The target is the FKBP-type PPIase domain of trigger factor from Mycobacterium leprae.

Target sequence: GDFVSIDLSATINGEKVPNADAEGLSHEVGYGRLIAGLDDALVGLSAGESRVFTTQLATSKHAGQDAEVIVTVKSVKERELP

Starting nanobody, numbered sequentially along the chain: QLQLVESGGGLVQAGGSMRLSCAASGSIFYFEMGWHRQAPGKQRELVAAIYEDLPRADDSVKGRFTISRDNTKNTVYLQMNSLKVEDTAVYYCAREEHGHAIDFYWGQGTQVTVSS

A model of the two together, with the target as the first chain:
């Protein structure tokens, strides 16, 4: 797939996970090792739209706990090489 | 565009310690971050990697090198202890790219020279 520019934020048990925030992250849809469930959450989203999905983040503080992740699509574009 | 900047390299005696840092201009939390090294005339090889808070190290440095991260600073560290002359190399920070093929964003590298 398509490349998207996305913003991410996450909460666990209602508490913000500030380290998990990302702005303008480039991601190729369908090839995600970024986080589990992200590609499914992106299905049908257009630029400016958001979705909440649940996944597990393997952090030392919150290992094995469910996190609610908010993904916002900023733009859809072809991959840019570094 | 992601930028990775390594620091902390230099000259150190065998048996000594050194800590490398890698500052990222963007998020590293969701990515596997790694330290690789390339000695003269050799291929670049993985030294240690960390995914979220789950570190791993190559067998050649296990027990001597420890990778860690500071998520509040988007910084990855490599603590190198009990250094050997064979650890002499350019050390590169890398972020594993997500896509249909394995690829990496690379830093510019920092030289580590271990003298006997």
């Amino acid at each position: 797939g398509d490349f998207v520019s996305i913003d991410l934020s996450a909460t666990i048990n209602g508490e913000k996970v500030p380290n998990a925030d990302a702005e303008g992250l480039s991601h190729e849809v369908g090839y995600g090792r970024l986080i589990a469930g992200l590609d499914d959450a992106l299905v049908g989203l257009s630029a400016g739209e958001s979705r909440v999905f649940t996944t597990q983040l393997a952090t030392s503080k919150h290992a094995g706990q469910d996190a609610e992740v908010i993904v916002t699509v900023k733009s859809v574009k072809e991959r840019e090489l570094p | 565009q992601l930028q990775l900047v390594e620091s902390g390299g230099g000259l150190v005696q065998a048996g000594g310690s050194m800590r490398l840092s890698c500052a990222a201009s963007g998020s590293i939390f969701y990515f596997e971050m790694g330290w690789h090294r390339q000695a003269p005339g050799k291929q670049r090889e993985l030294v240690a990697a960390i995914y979220e808070d789950l570190p791993r190290a190559d067998d050649s440095v296990k027990g001597r090198f420890t990778i860690s991260r500071d998520n509040t600073k988007n910084t990855v560290y490599l603590q190198m202890n009990s250094l050997k002359v064979e650890d002499t190399a350019v050390y590169y920070c890398a972020r594993e790219e997500h896509g249909h093929a394995i690829d990496f964003y690379w830093g510019q590298g920092t030289q580590v020279t271990v003298s006997s």

All structures and binding effects described here are computed predictions, not laboratory measurements.

Step 1 changes CDR1 and CDR3 of the starting nanobody, our initial reference, whose placement on the target is too uncertain to assign contacts. Following Y30F+E32I+H98R, how does the binder compare?

Prediction: It binds comparably. Two more hydrophobic side chains and an arginine leave its placement unresolved, and the reference stays.

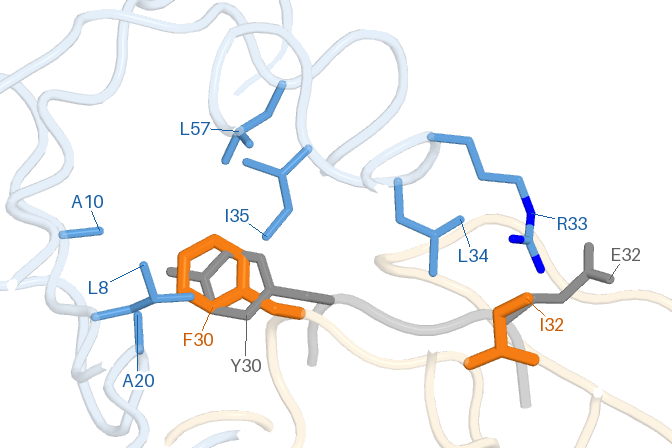
Y30F+E32I near target L8, L34 and I35, with old side chains gray, new ones orange and target residues blue. Only one of the repeated predictions is pictured each time, with dashes for its possible hydrogen bonds; the description keeps to bonds found in a majority of the models.

Step 2 alters all three binder loops. Does Y30I+D53H+H100N bring about stronger binding than the reference?

Prediction: No, binding weakens, and the changes are dropped. Neither design docks reliably, so contacts cannot tell us why.

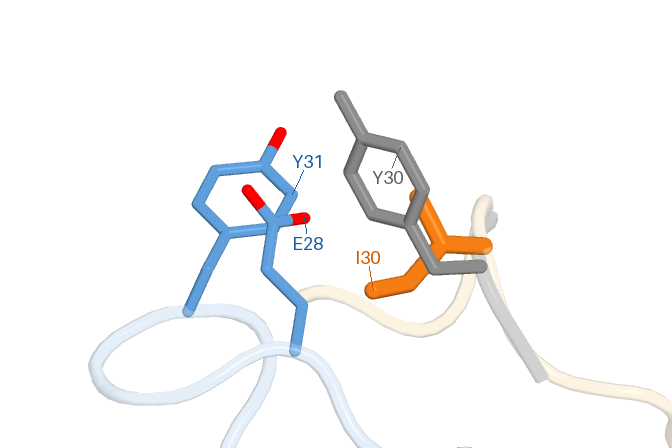
Y30I with target E28 and Y31, the old binder overlaid on the new pose.

Step 3 removes a hydroxyl from CDR1 and two negative charges from CDR2. What happens if we go with Y30F+E52L+D53Q?

Prediction: Binding is roughly unchanged, still without a dependable pose. We keep the starting design.

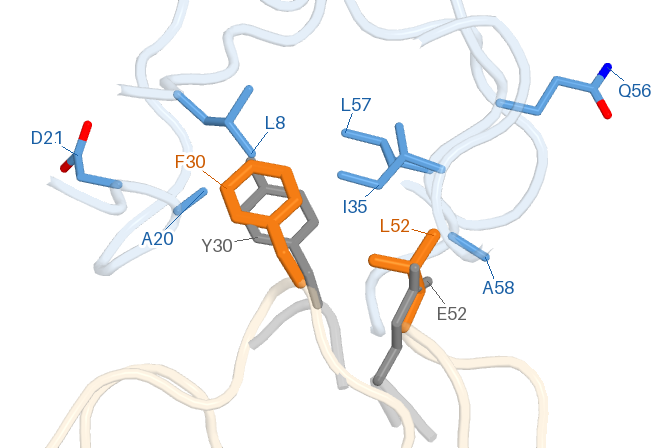
Y30F+E52L near target L8, I35 and L57.

Step 4 swaps neighbouring aromatics in CDR1 and puts arginine in CDR3. Does Y30F+F31Y+H98R tend to improve or spoil binding?

Prediction: It seems to do neither. The binder's position remains uncertain, and the reference stands.

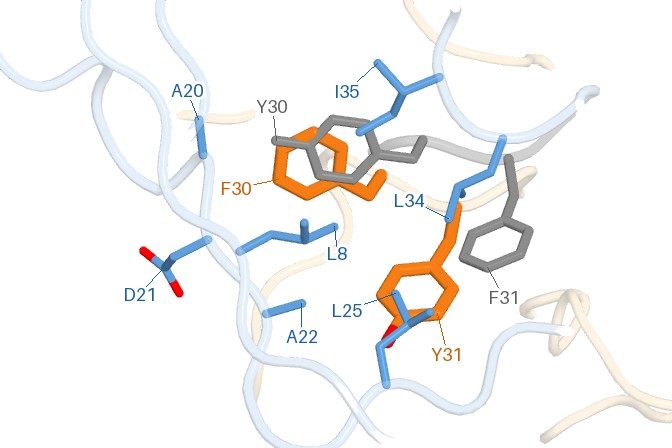
Y30F+F31Y near target L8, A22 and L25.

Step 5 gives CDR3 another acidic side chain. Following H100E, how does the binder compare with the reference?

Prediction: It binds comparably. This charge alone does not settle it on the target, and the change is set aside.

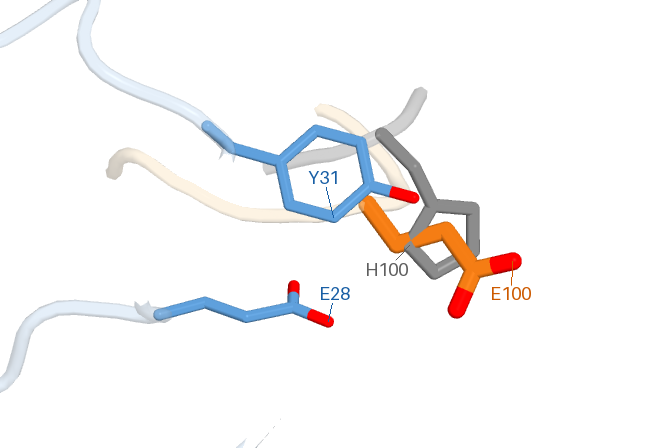
H100E with target E28 and Y31.

Step 6 recombines earlier changes, one per loop. Does Y30F+E52L+H98R bring about stronger binding?

Prediction: No; binding matches the reference, which stays. There are still no trustworthy contacts to read.

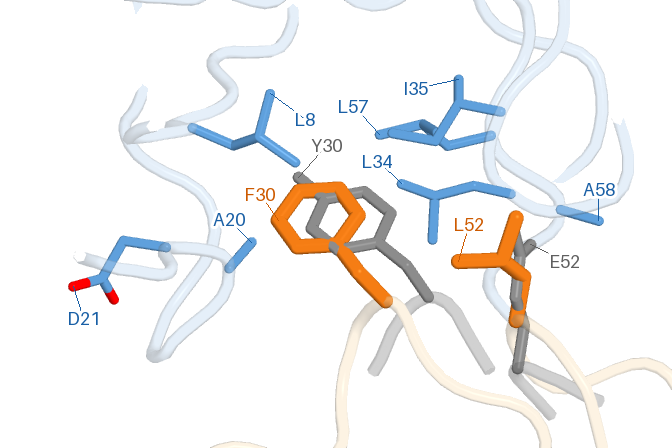
Y30F+E52L near target A20, L34 and I35.

Step 7 joins the same pair to a glycine in CDR2. What happens with Y30F+E52L+L54G?

Prediction: Binding improves, and this becomes the reference, now with a credible pose. Binder F30 nestles among target L8, S9, A20, D21, I35 and V69. Binder L52 rests against target I35 and L57 and makes a backbone-to-backbone hydrogen bond with A58. Both side chains suit these largely nonpolar surroundings.

Binder G54 only grazes the target. Since Y30F+E52L brought no gain in steps 3 and 6, glycine may give the loop the room or flexibility to seat them, though L54G is never tested alone.

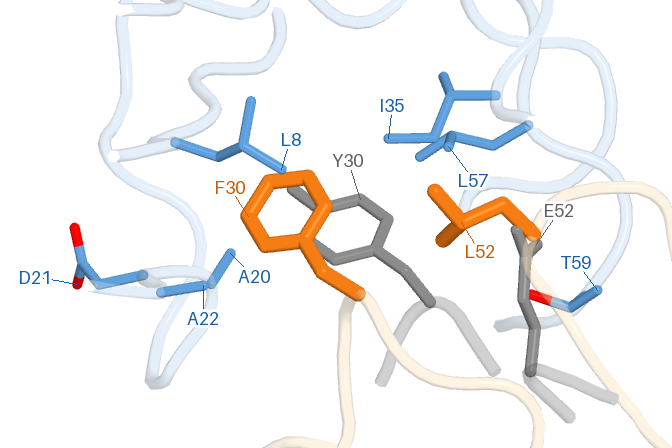
Y30F+E52L near target L8, A20, I35 and L57.

Step 8 concerns binder H100, which lies against target F3 and R79. Would you expect H100Y to improve or spoil binding?

Prediction: It seems to do neither, so histidine stays. Tyrosine keeps both contacts and hydrogen-bonds to the backbone of target E80, while binder L52 loses target L57. The gains and losses may cancel.

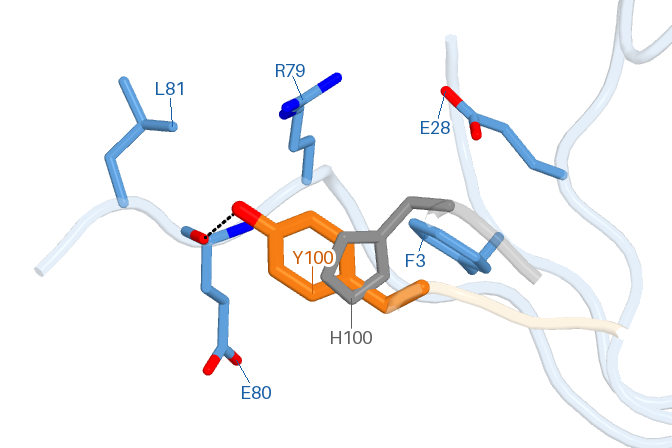
H100Y near target F3, R79 and E80.

Step 9 turns to binder Y51, which touches target R33 and L34. Following Y51I, how does the binder compare?

Prediction: It binds better and becomes the reference. Isoleucine keeps only the L34 contact, but CDR3 gains hydrogen bonds, from binder E96 to target Y31 and from binder H98 to target H27 and E28. Although some other contacts go, a smaller residue at 51 may let the loops sit more favorably.

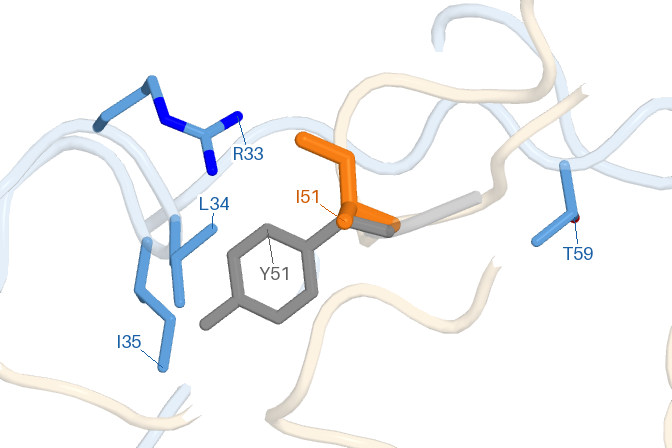
Y51I near target R33, L34 and I35.

In step 10, binder I51 starts against target L34, binder D53 merely brushes target R33, Q56 and A58, and binder H100 now hydrogen-bonds to target E28 and touches Y31. Does I51T+D53M+H100E bring about stronger binding?

Prediction: Yes, far stronger binding results, and all three changes carry forward. The pose shifts. Binder T51 contacts target R33 and L34 and hydrogen-bonds to the R33 backbone. Binder M53 lies along target R33, L34, I35 and A36, a stretch that plausibly suits flexible, nonpolar methionine better than aspartate. Binder E100 meets target F3 and forms a salt bridge with K77, while binder F30 and F31 both gain target A22. This step alone cannot divide the credit.

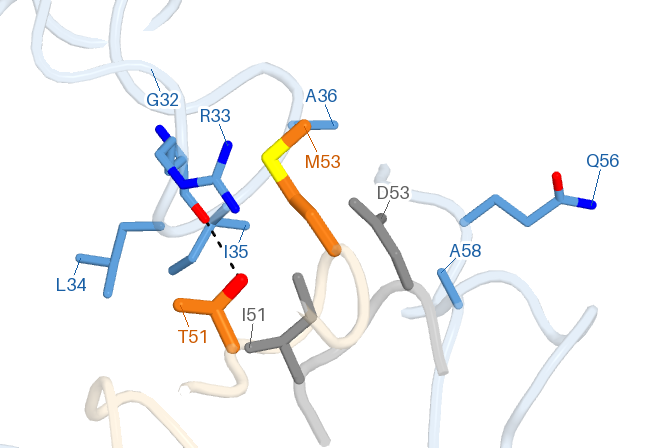
I51T+D53M near target R33, L34, I35 and A36.

Step 11 replaces three charged binder residues: E32, hydrogen-bonded to target Y31; R56, against the similarly charged target R33; and E100, paired with target K77. What happens if we go with E32R+R56Y+E100R?

Prediction: Binding gets far weaker, and the reference holds. Binder R32 touches target L34 without the former hydrogen bond, and binder Y56 finds no lasting contact. Binder R100 bridges to target E28 instead of K77, and binder F30 loses target A10 and A22. These losses probably outweigh the new salt bridge and any relief from repulsion, but no single change can be blamed.

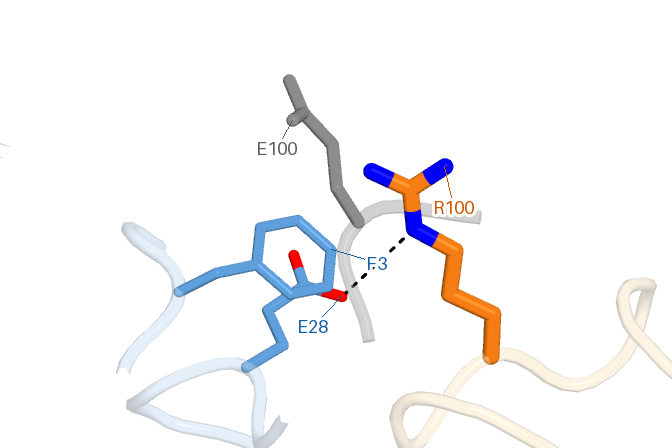
E100R with target F3 and E28, the old binder overlaid on the new pose.

Step 12 changes only binder M53, which covers target R33 through A36. Does M53Q tend to improve or spoil binding?

Prediction: It spoils it greatly, so methionine stays. Glutamine hydrogen-bonds to the backbone of target G32 and R33 but gives up L34 and I35, and binder L52 also loses I35. Because the two side chains are similar in size, this suggests that nonpolar packing is worth more here than added hydrogen bonds.

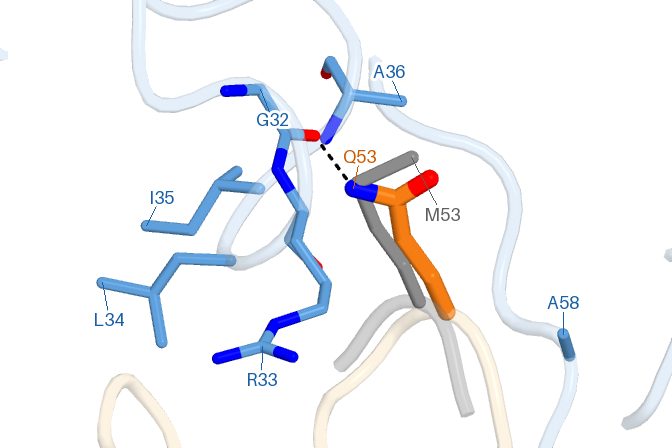
M53Q near target G32, R33, L34 and I35.

Step 13 involves binder I50, which skims target T59; binder G99, which skims target F3 and S26 through E28; and binder E100, the partner of target K77. Following I50Y+G99W+E100I, how does the binder compare?

Prediction: It binds far worse, and the changes are discarded. Binder Y50 hydrogen-bonds to the backbone of target T59, and binder W99 reaches target L8, L25, H27, L34, I35 and L38. However, the pose shifts, binder I100 cannot form the salt bridge, and binder F30 loses target A10, A22 and V69. Tryptophan may compete for the patch F30 occupies, although its effect is not isolated.

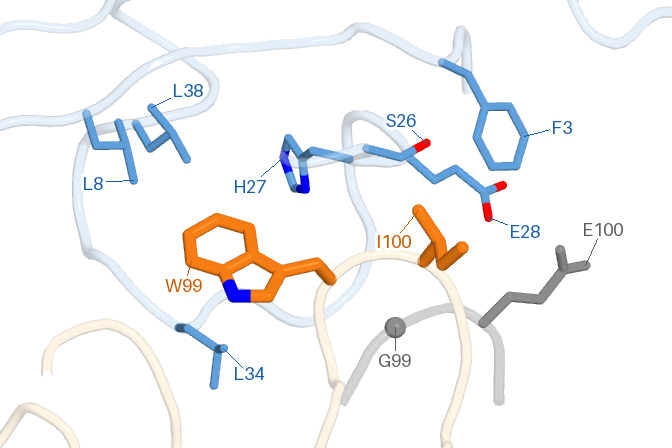
G99W+E100I near target F3, L8, H27 and L34, the old binder overlaid on the new pose.

Step 14 changes binder F31, which rests on target A22 and L25, along with binder E32 and E100, the partners of target Y31 and K77. Does F31Y+E32R+E100Y bring about stronger binding?

Prediction: No, binding weakens sharply, and the reference stays. Binder Y31 keeps only target L25, and binder R32 sits near the positive target R33. Binder Y100 touches target F3 and E80 but offers K77 a hydrogen bond in place of a salt bridge. Binder F30 again loses target A10 and A22. Repulsion and looser packing may both contribute.

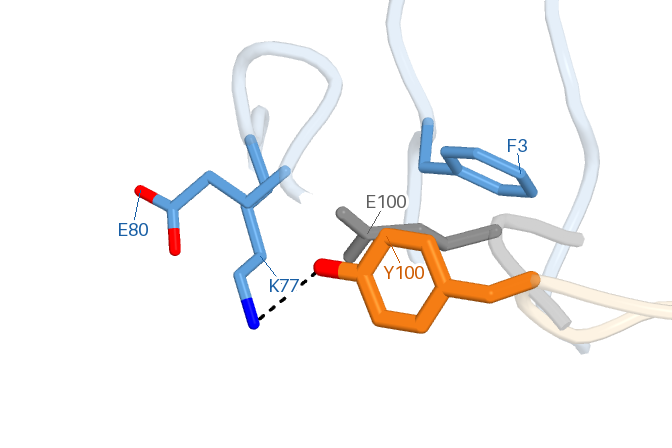
E100Y near target F3, K77 and E80.

The best design comes from step 10. It carries Y30F+Y51T+E52L+D53M+L54G+H100E and is predicted to bind far better than the start, with a confidently modelled interface.

Final sequence: QLQLVESGGGLVQAGGSMRLSCAASGSIFFFEMGWHRQAPGKQRELVAAITLMGPRADDSVKGRFTISRDNTKNTVYLQMNSLKVEDTAVYYCAREEHGEAIDFYWGQGTQVTVSS

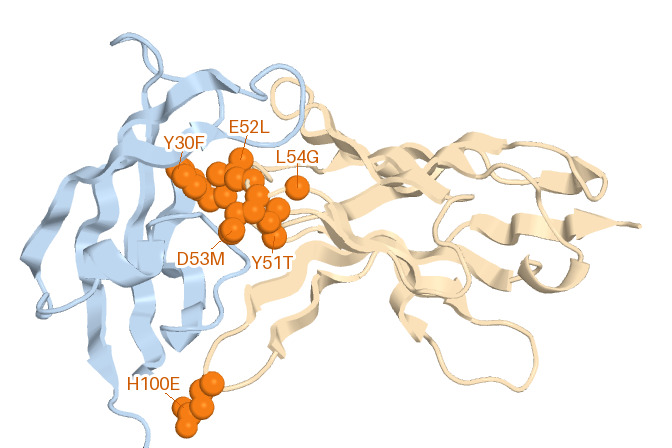
The whole final complex, target pale blue and binder pale orange, with side chains that differ from the start as orange spheres.

So what does this target want from a binder? The predictions favor a nonpolar core: binder F30 in the patch around target L8, I35 and V69, flanked by binder F29 and F31, with binder L52 against target I35 and L57 and binder M53 along target R33 through A36. Single changes support methionine over glutamine at 53 and a residue smaller than tyrosine at 51, whereas threonine at 51 and glycine at 54 are supported only in combinations.

Around that core, the favored design places binder E32 by target Y31 and binder E100 by target K77, while binder H98 pairs its backbone with target E28. The predictions argue against combinations that put arginine at binder position 32 or bulk at 50 and 99 while giving up E100, and against buying new hydrogen bonds at the cost of packing by F30, L52 and M53.